Substitutions in a minibinder against an archaeal GINS subunit domain-containing protein

Target sequence: MTQEKDMTKVYEKLKKKHGLPDLNELDKEFNIGKLEETDLVLRFVVSKMSERLEQVSKILGDLIQPENNLSNMYEAEAFTDDEKKKIFELFKKLSYHHTQLVINDFEHSEDSAAELIKKTYKEWLEQKKEFLKILDKIKEAWKKETKSRLELGYFG

Starting binder sequence: SILEEFFKHNAEYQRARFVVWEYAPDDKEVRKKYRDLRKAYKAALRFVVRAQYAGIDLDSNPKVRKKYKELSDEFNKRYGELQEALNKVLN

In silico complex, binder last:
Amino acid sequence: MTQEKDMTKVYEKLKKKHGLPDLNELDKEFNIGKLEETDLVLRFVVSKMSERLEQVSKILGDLIQPENNLSNMYEAEAFTDDEKKKIFELFKKLSYHHTQLVINDFEHSEDSAAELIKKTYKEWLEQKKEFLKILDKIKEAWKKETKSRLELGYFG
Amino acid sequence: SILEEFFKHNAEYQRARFVVWEYAPDDKEVRKKYRDLRKAYKAALRFVVRAQYAGIDLDSNPKVRKKYKELSDEFNKRYGELQEALNKVLN
């Protein structure tokens, strides 16, 4: 009970010290959740941000290079070649942020972590808009397949 | 198997796409033949994906094998046409 309250107080002190985003806003974007206890609160926040960016980067990477995965191949072909170029540019931006977060997790300093959290959060809010548009096209591609299933029934 | 044959076509398609964009990005005939090849590729991909999600055995059903053969033949035709168009530009 008091441990969760203490963790929130720790973040609020760090927020004031470094000008960090509101924890609730970070939680909405990166699923920070609540931990019972840690001495390195900002390291934990960095790790959660890294997890989200890794997930997003994997989705984008699979669209660029689907290999021999039918689902990835199908999703990739919902996009034009020009759109794939834009996806690659977004992938590069997110990979850069992810790498910075991973480096910080190995070399952690509070000041470095705070600066990365602020920069990454600000840039993510714009990059998320592009990513959600990409997800919407993937959703629409699969929606078409749901409607087309009846056309294959005459083979079976 | 049909899936293995399709993966071979995917490799051919991806290489052709790379060659078009690297060596002949502005040639009208090449781009037209590339679009035709892409259409054939997408038709084969869509068929294989739909059959997989419907649980259809691609290799044992004669009607499925026939339909895939038609799609594969169309892909090979368009692939050859693109190679001819590329040869004219690159030679």

All structures and changes in binding described here were computed, and none was measured experimentally.

Trial 1. K42→Y, in the binder's second helix, gave a far poorer predicted binder than the starting design. The lysine had rested against the target's E77, whereas the tyrosine variant could not be placed reliably on the target. A rigid, uncharged ring may suit that acidic neighbour less well than a flexible polar chain.

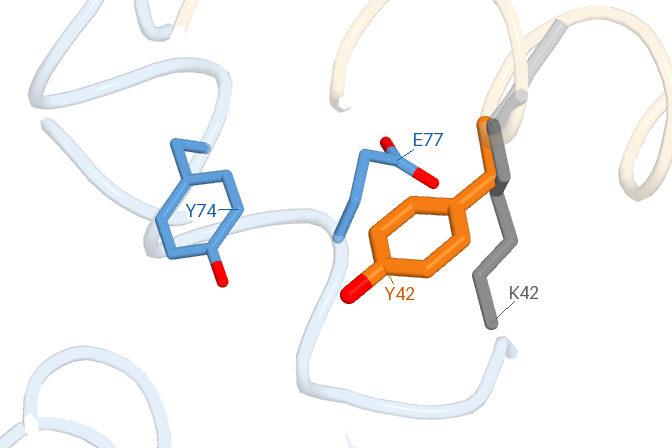
K42→Y near target Y74 and E77, with the old side chain gray, the new one orange and target residues blue. These views use one predicted model apiece and draw its polar contacts as dashes; the text counts only contacts that most of the models share.

Trial 2. With L45→Y/R50→Q, both in helix 2, the modelled interface deteriorated sharply. L45 had sat against target M73, Y74 and E77, while R50 had formed salt bridges with target E145 and E151. No dependable pose emerged. Crowding at 45 is plausible, but the two effects could not be separated.

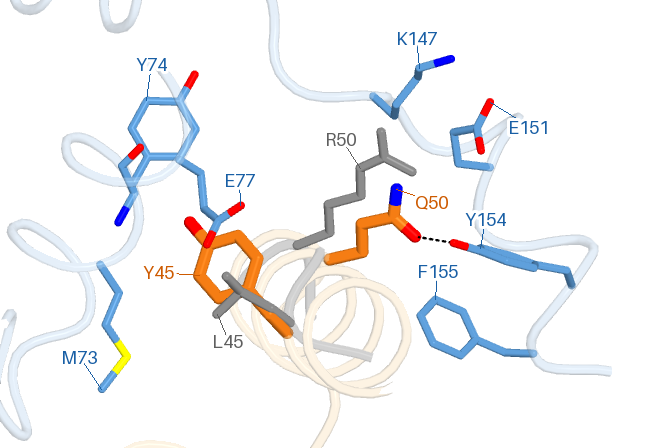
L45→Y/R50→Q with target M73, Y74, E77, E151 and F155.

Trial 3. F7→T/N10→M/R50→L also made a far poorer predicted binder, and the starting design remained the running best. In helix 1, F7 had covered target N68, L70 and M73, and N10 had touched M73. Threonine offers much less hydrophobic surface, and leucine cannot reproduce the polar bonds of R50. Without a credible pose, either explanation was conjecture.

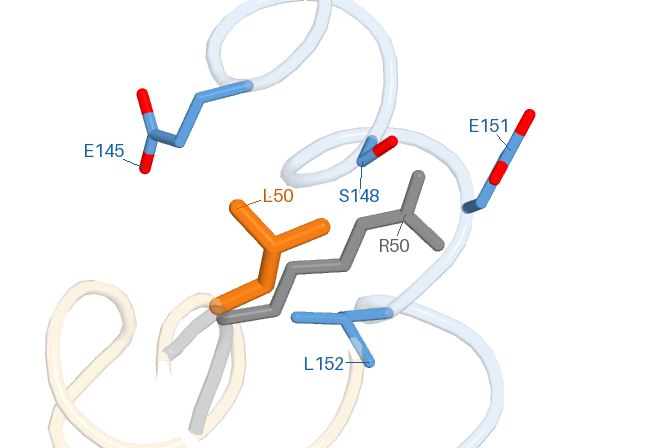
R50→L with target E145, S148, E151 and L152.

Trial 4. R50→H alone improved the modelled interface and became the running best. Histidine gave up the arginine's salt bridges and lay against target T146 and K147. Elsewhere, binder N10 gained a hydrogen bond to the backbone of target P66, and binder W21 and V49 reached target K84 and L70, while contacts with target Y74 and F155 were lost. The salt bridges were evidently dispensable, and the shorter side chain may have let the helices seat better.

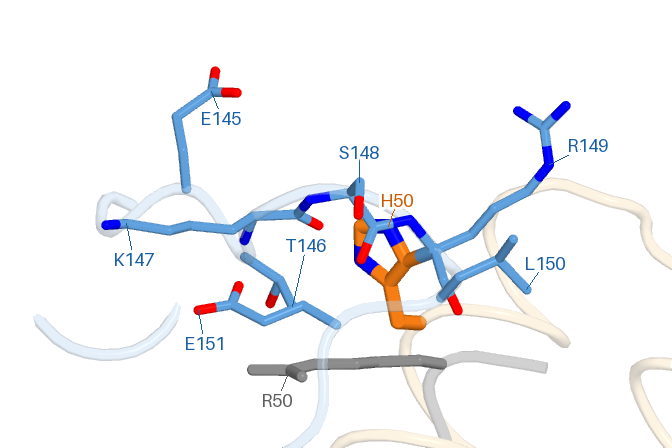
R50→H beside the target stretch from E145 to E151.

Trial 5. W21→D/Y34→R/H50→Y was a poorer predicted binder than the running best. W21, in helix 1, had lain against target K84 and K85, and its replacement put a negative charge near target D81. In helix 2, R34 exchanged a hydrogen bond to D81 for a salt bridge, and Y50 met target R149. The pose shifted, and helix 1 lost contacts with target I64 and P66. Repulsion and the missing indole may have outweighed the new ion pair.

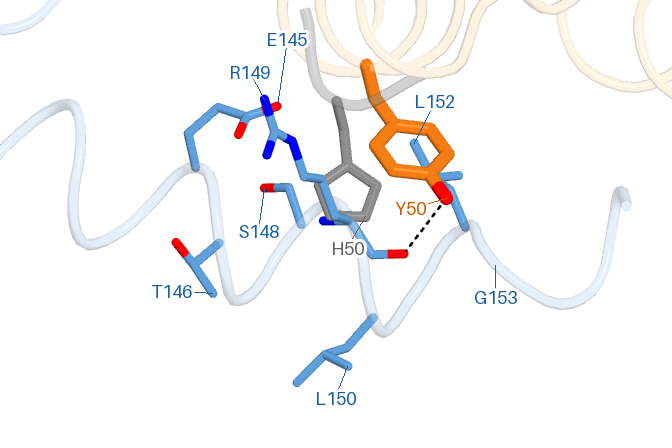
H50→Y with target E145, T146, S148, R149 and L152.

Trial 6. H50→W/Y53→T left the modelled interface about as good as before and was not kept. W50 leaned on target L152 instead of T146 and K147. Further along helix 2, Y53 had lacked a steady partner in this model, whereas T53 hydrogen-bonded to target E145. The new contacts apparently did no more than replace the old.

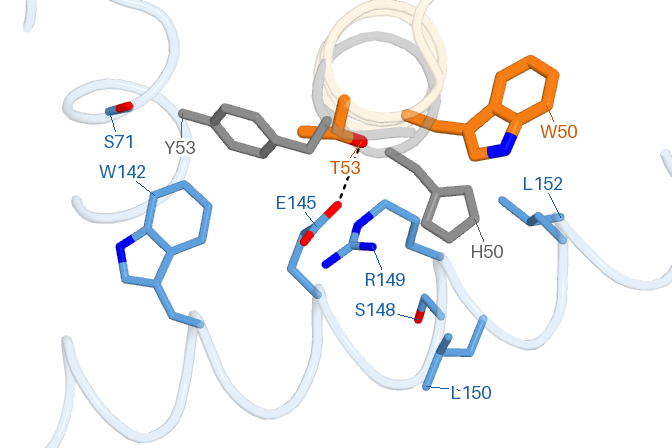
H50→W/Y53→T with target S71, W142, E145 and L152.

Trial 7. The modelled interface deteriorated with A43→L/F47→M/K67→N. In helix 2, M47 traded the phenylalanine's contact with target L150 for Y154 and F155, and L43 grazed Y154. In helix 3, N67 turned a glancing contact with Y154 into a hydrogen bond to its backbone. However, binder N10 and Q14 lost hold of target P66, so engaging the target's C-terminal tail may have come at the expense of helix 1.

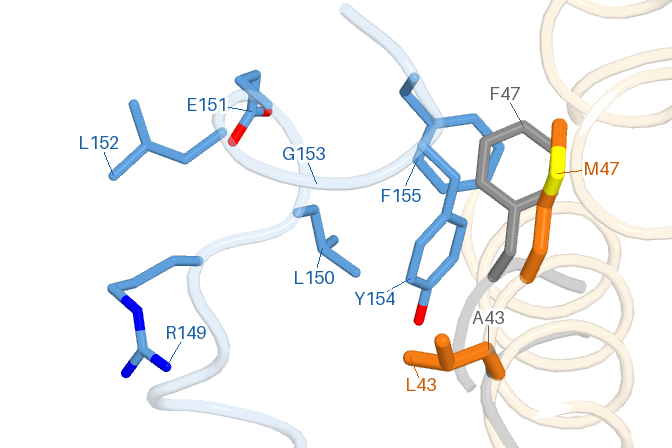
F47→M/A43→L beside the target stretch from R149 to F155.

Trial 8. Q14→L/R46→Y produced a better predicted binder, which became the running best. In helix 1, leucine kept the glutamine's contact with target P66, offering a nonpolar partner for the proline ring. In helix 2, R46 had only brushed target E151, whereas Y46 settled against Y74 and E77. Either change could have supplied the gain, which came despite losing the hydrogen bond from binder N10 to P66.

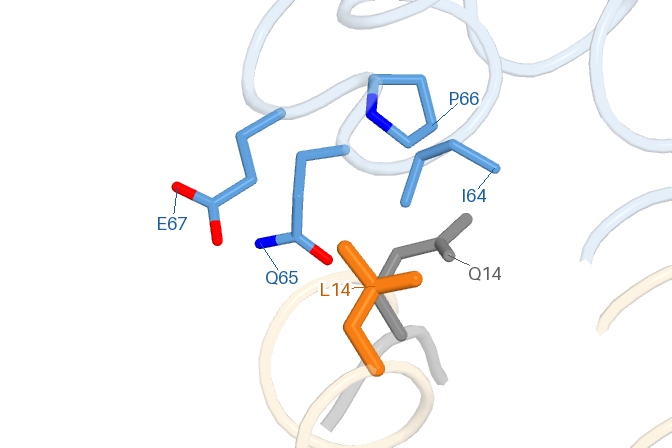
Q14→L with target I64, Q65, P66 and E67.

Trial 9. N10→D/R17→Y/Y53→W was a far poorer predicted binder. D10 still touched target M73, but now with a charged group. In helix 1, R17 had hydrogen-bonded to target Q65 and the I64 backbone, whereas Y17 turned to D81, and binder L14 lost target P66. W53 spread over target Y74, W142 and E145 but lacked the tyrosine's hydrogen bond to S71. Release of the target's I64–P66 segment was one plausible cause.

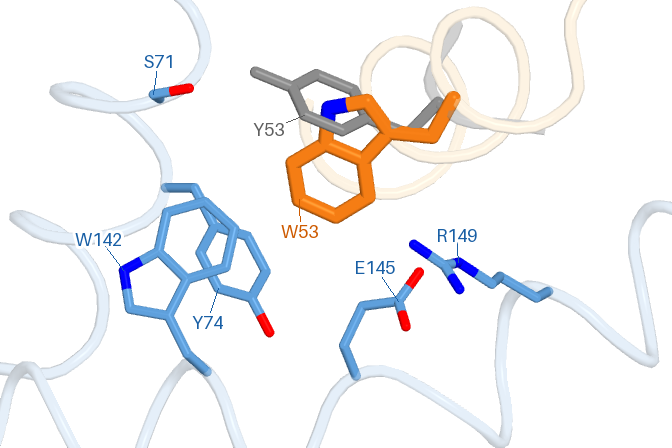
Y53→W with target S71, Y74, W142, E145 and R149.

Trial 10. R38→K/Y41→F/Q52→R, all in helix 2, made no appreciable difference to the modelled interface and was not adopted. R38 had paired with target E77 and D81 and hydrogen-bonded to the F79 backbone, but lysine retained only the D81 salt bridge. F41 and R52 preserved the contacts with target E77 and L70, respectively, suggesting that the hydroxyl at 41 and the amide at 52 mattered little.

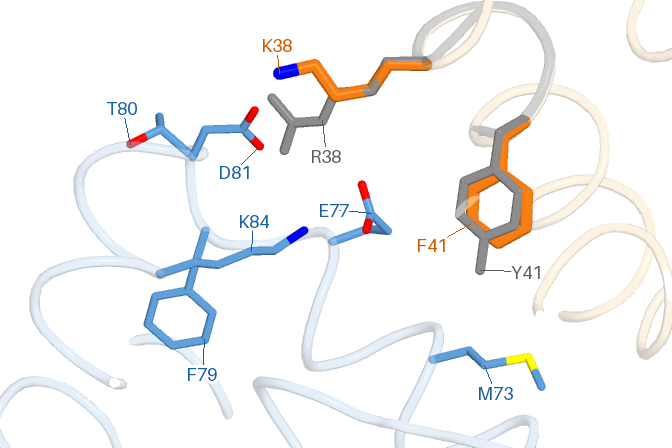
R38→K/Y41→F with target M73, E77, F79, D81 and K84.

Trial 11. The modelled interface improved with F6→M/F18→W/K42→Q, giving a new running best. In helix 1, F18 had made no steady contact, but tryptophan reached target I64 and F88 and hydrogen-bonded to Q65, a good use of a large ring with a polar NH. M6 kept target M73 but lost L70. Q42 stayed against target E77 and added a hydrogen bond, so a positive charge was not required there. The individual contributions were not isolated.

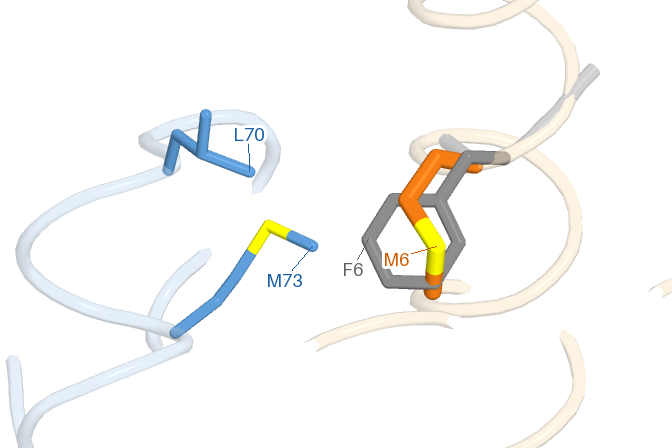
F6→M with target L70 and M73.

Trial 12. F75→H, in helix 3, was neither a better nor a poorer predicted binder, and the running best stood. Neither side chain had a steady target contact, which probably explains the indifference. Binder K63 lost its contact with target Y154 at no apparent cost.

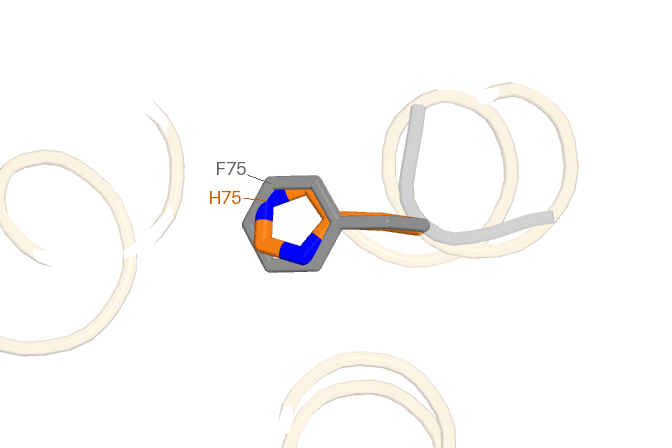
F75→H, with no target residue close enough to be drawn.

Trial 13. L14→Y yielded a poorer predicted binder. Tyrosine kept the leucine's contact with target P66, added Q65 and hydrogen-bonded to E77 and K84. Yet binder W21 lost its hydrogen bond to target D81, and binder I56 and K63 lost target F155 and Y154. Glutamine and leucine had both fitted here, so the larger ring may have nudged the binder out of register.

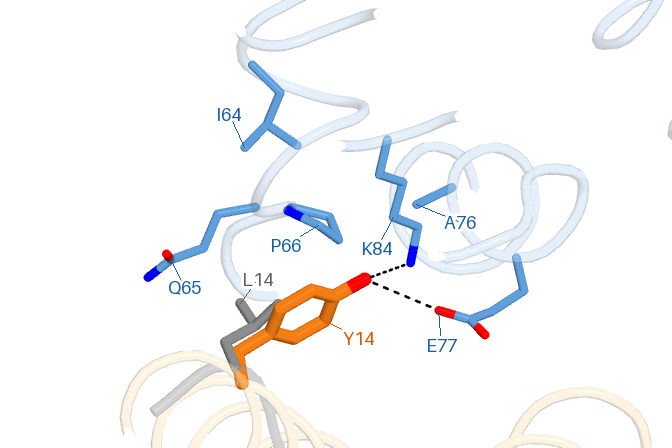
L14→Y with target Q65, P66, E77 and K84.

Trial 14. With Y41→N/L45→M, the modelled interface deteriorated. The short asparagine no longer reached target E77, while methionine kept the leucine's contacts with target M73 and E77 and added Y74. Helix 1 picked up contacts, but binder W21, V48 and H50 lost interactions with target D81, L70 and E145, respectively. Since phenylalanine had been tolerated at 41, losing the ring was a reasonable suspect, though M45 may have contributed.

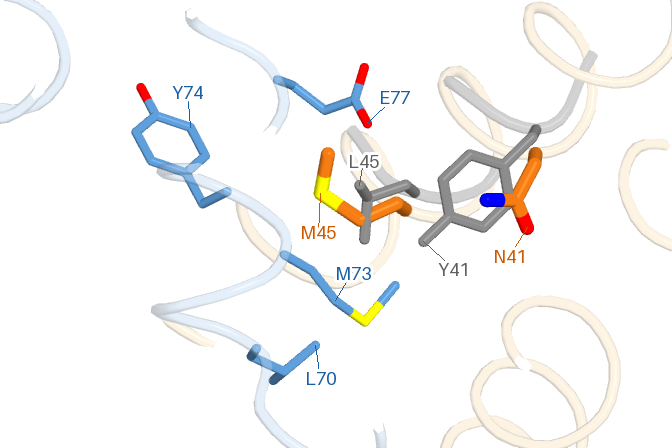
L45→M/Y41→N with target L70, M73, Y74 and E77.

Trial 15. R38→K on its own left the modelled interface essentially unchanged in quality and was not retained. Lysine again kept the salt bridge to target D81 while dropping the arginine's contacts with E77, F79 and T80. It also no longer sat close to the like-charged target K84. One ion pair appeared to be sufficient.

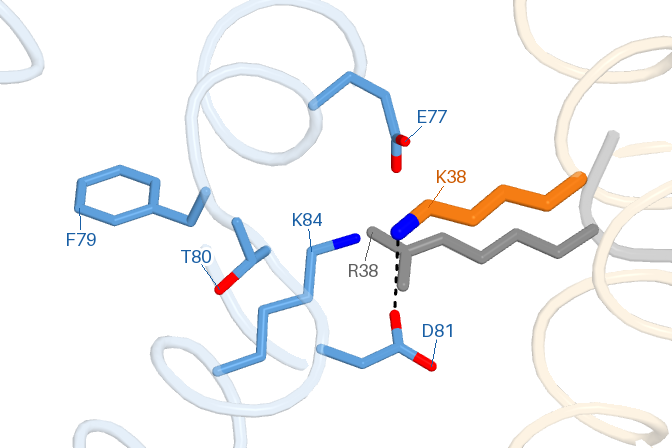
R38→K with target E77, F79, T80, D81 and K84.

Trial 16. L45→Y/F47→I was a far poorer predicted binder, with no reliable placement on the target. L45 had fitted against target M73 and E77, and F47 against target F155. As in trial 2, tyrosine at 45 accompanied a collapse, which suggests limited room there, although it was never tested alone.

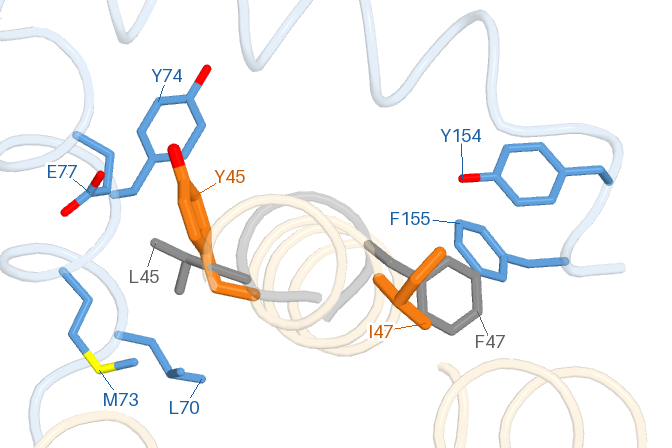
L45→Y/F47→I with target M73, Y74, E77, Y154 and F155.

The overall best was the design from trial 11, carrying F6→M/Q14→L/F18→W/K42→Q/R46→Y/R50→H. It was a far better predicted binder than the starting design, and its interface was modelled with confidence.

Final binder sequence: SILEEMFKHNAEYLRARWVVWEYAPDDKEVRKKYRDLRKAYQAALYFVVHAQYAGIDLDSNPKVRKKYKELSDEFNKRYGELQEALNKVLN

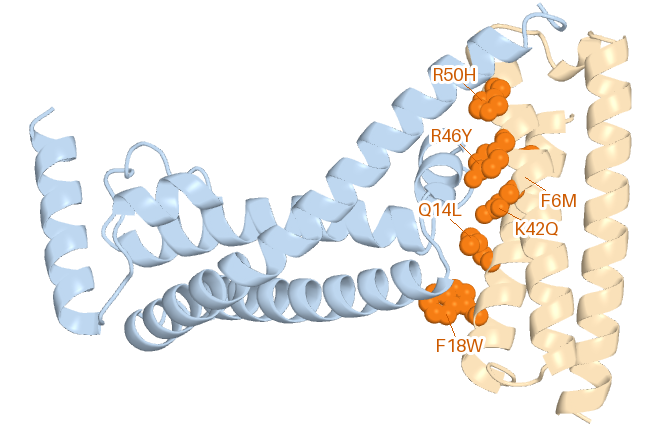
The final complex, with the target pale blue, the binder pale orange and side chains that differ from the start as orange spheres.

For this target, the predictions favored a largely nonpolar core over target L70, M73 and Y74, supplied by binder L3, M6, F7, L45, V48 and V49. Beside target E77, they favored rings at binder 41 and 46 and a flexible polar side chain at 42. Target D81 was well served by hydrogen bonds from binder W21 and Y34 and by either arginine or lysine at 38.

Along the target's I64–P66 segment, the preferred binder had leucine at 14, arginine at 17 and tryptophan at 18. Near target E145, histidine at binder 50 beat arginine, the only gain traced to a single substitution. Binder Y53 hydrogen-bonded to target S71, and F47 helped cover target F155.

The predictions disfavored tyrosine at binder 14 and 42 and, less certainly because other substitutions came along, tyrosine at 45, a short side chain at 41 and an acid facing target D81. Extra local contacts did not reliably improve predicted binding when established ones were lost elsewhere.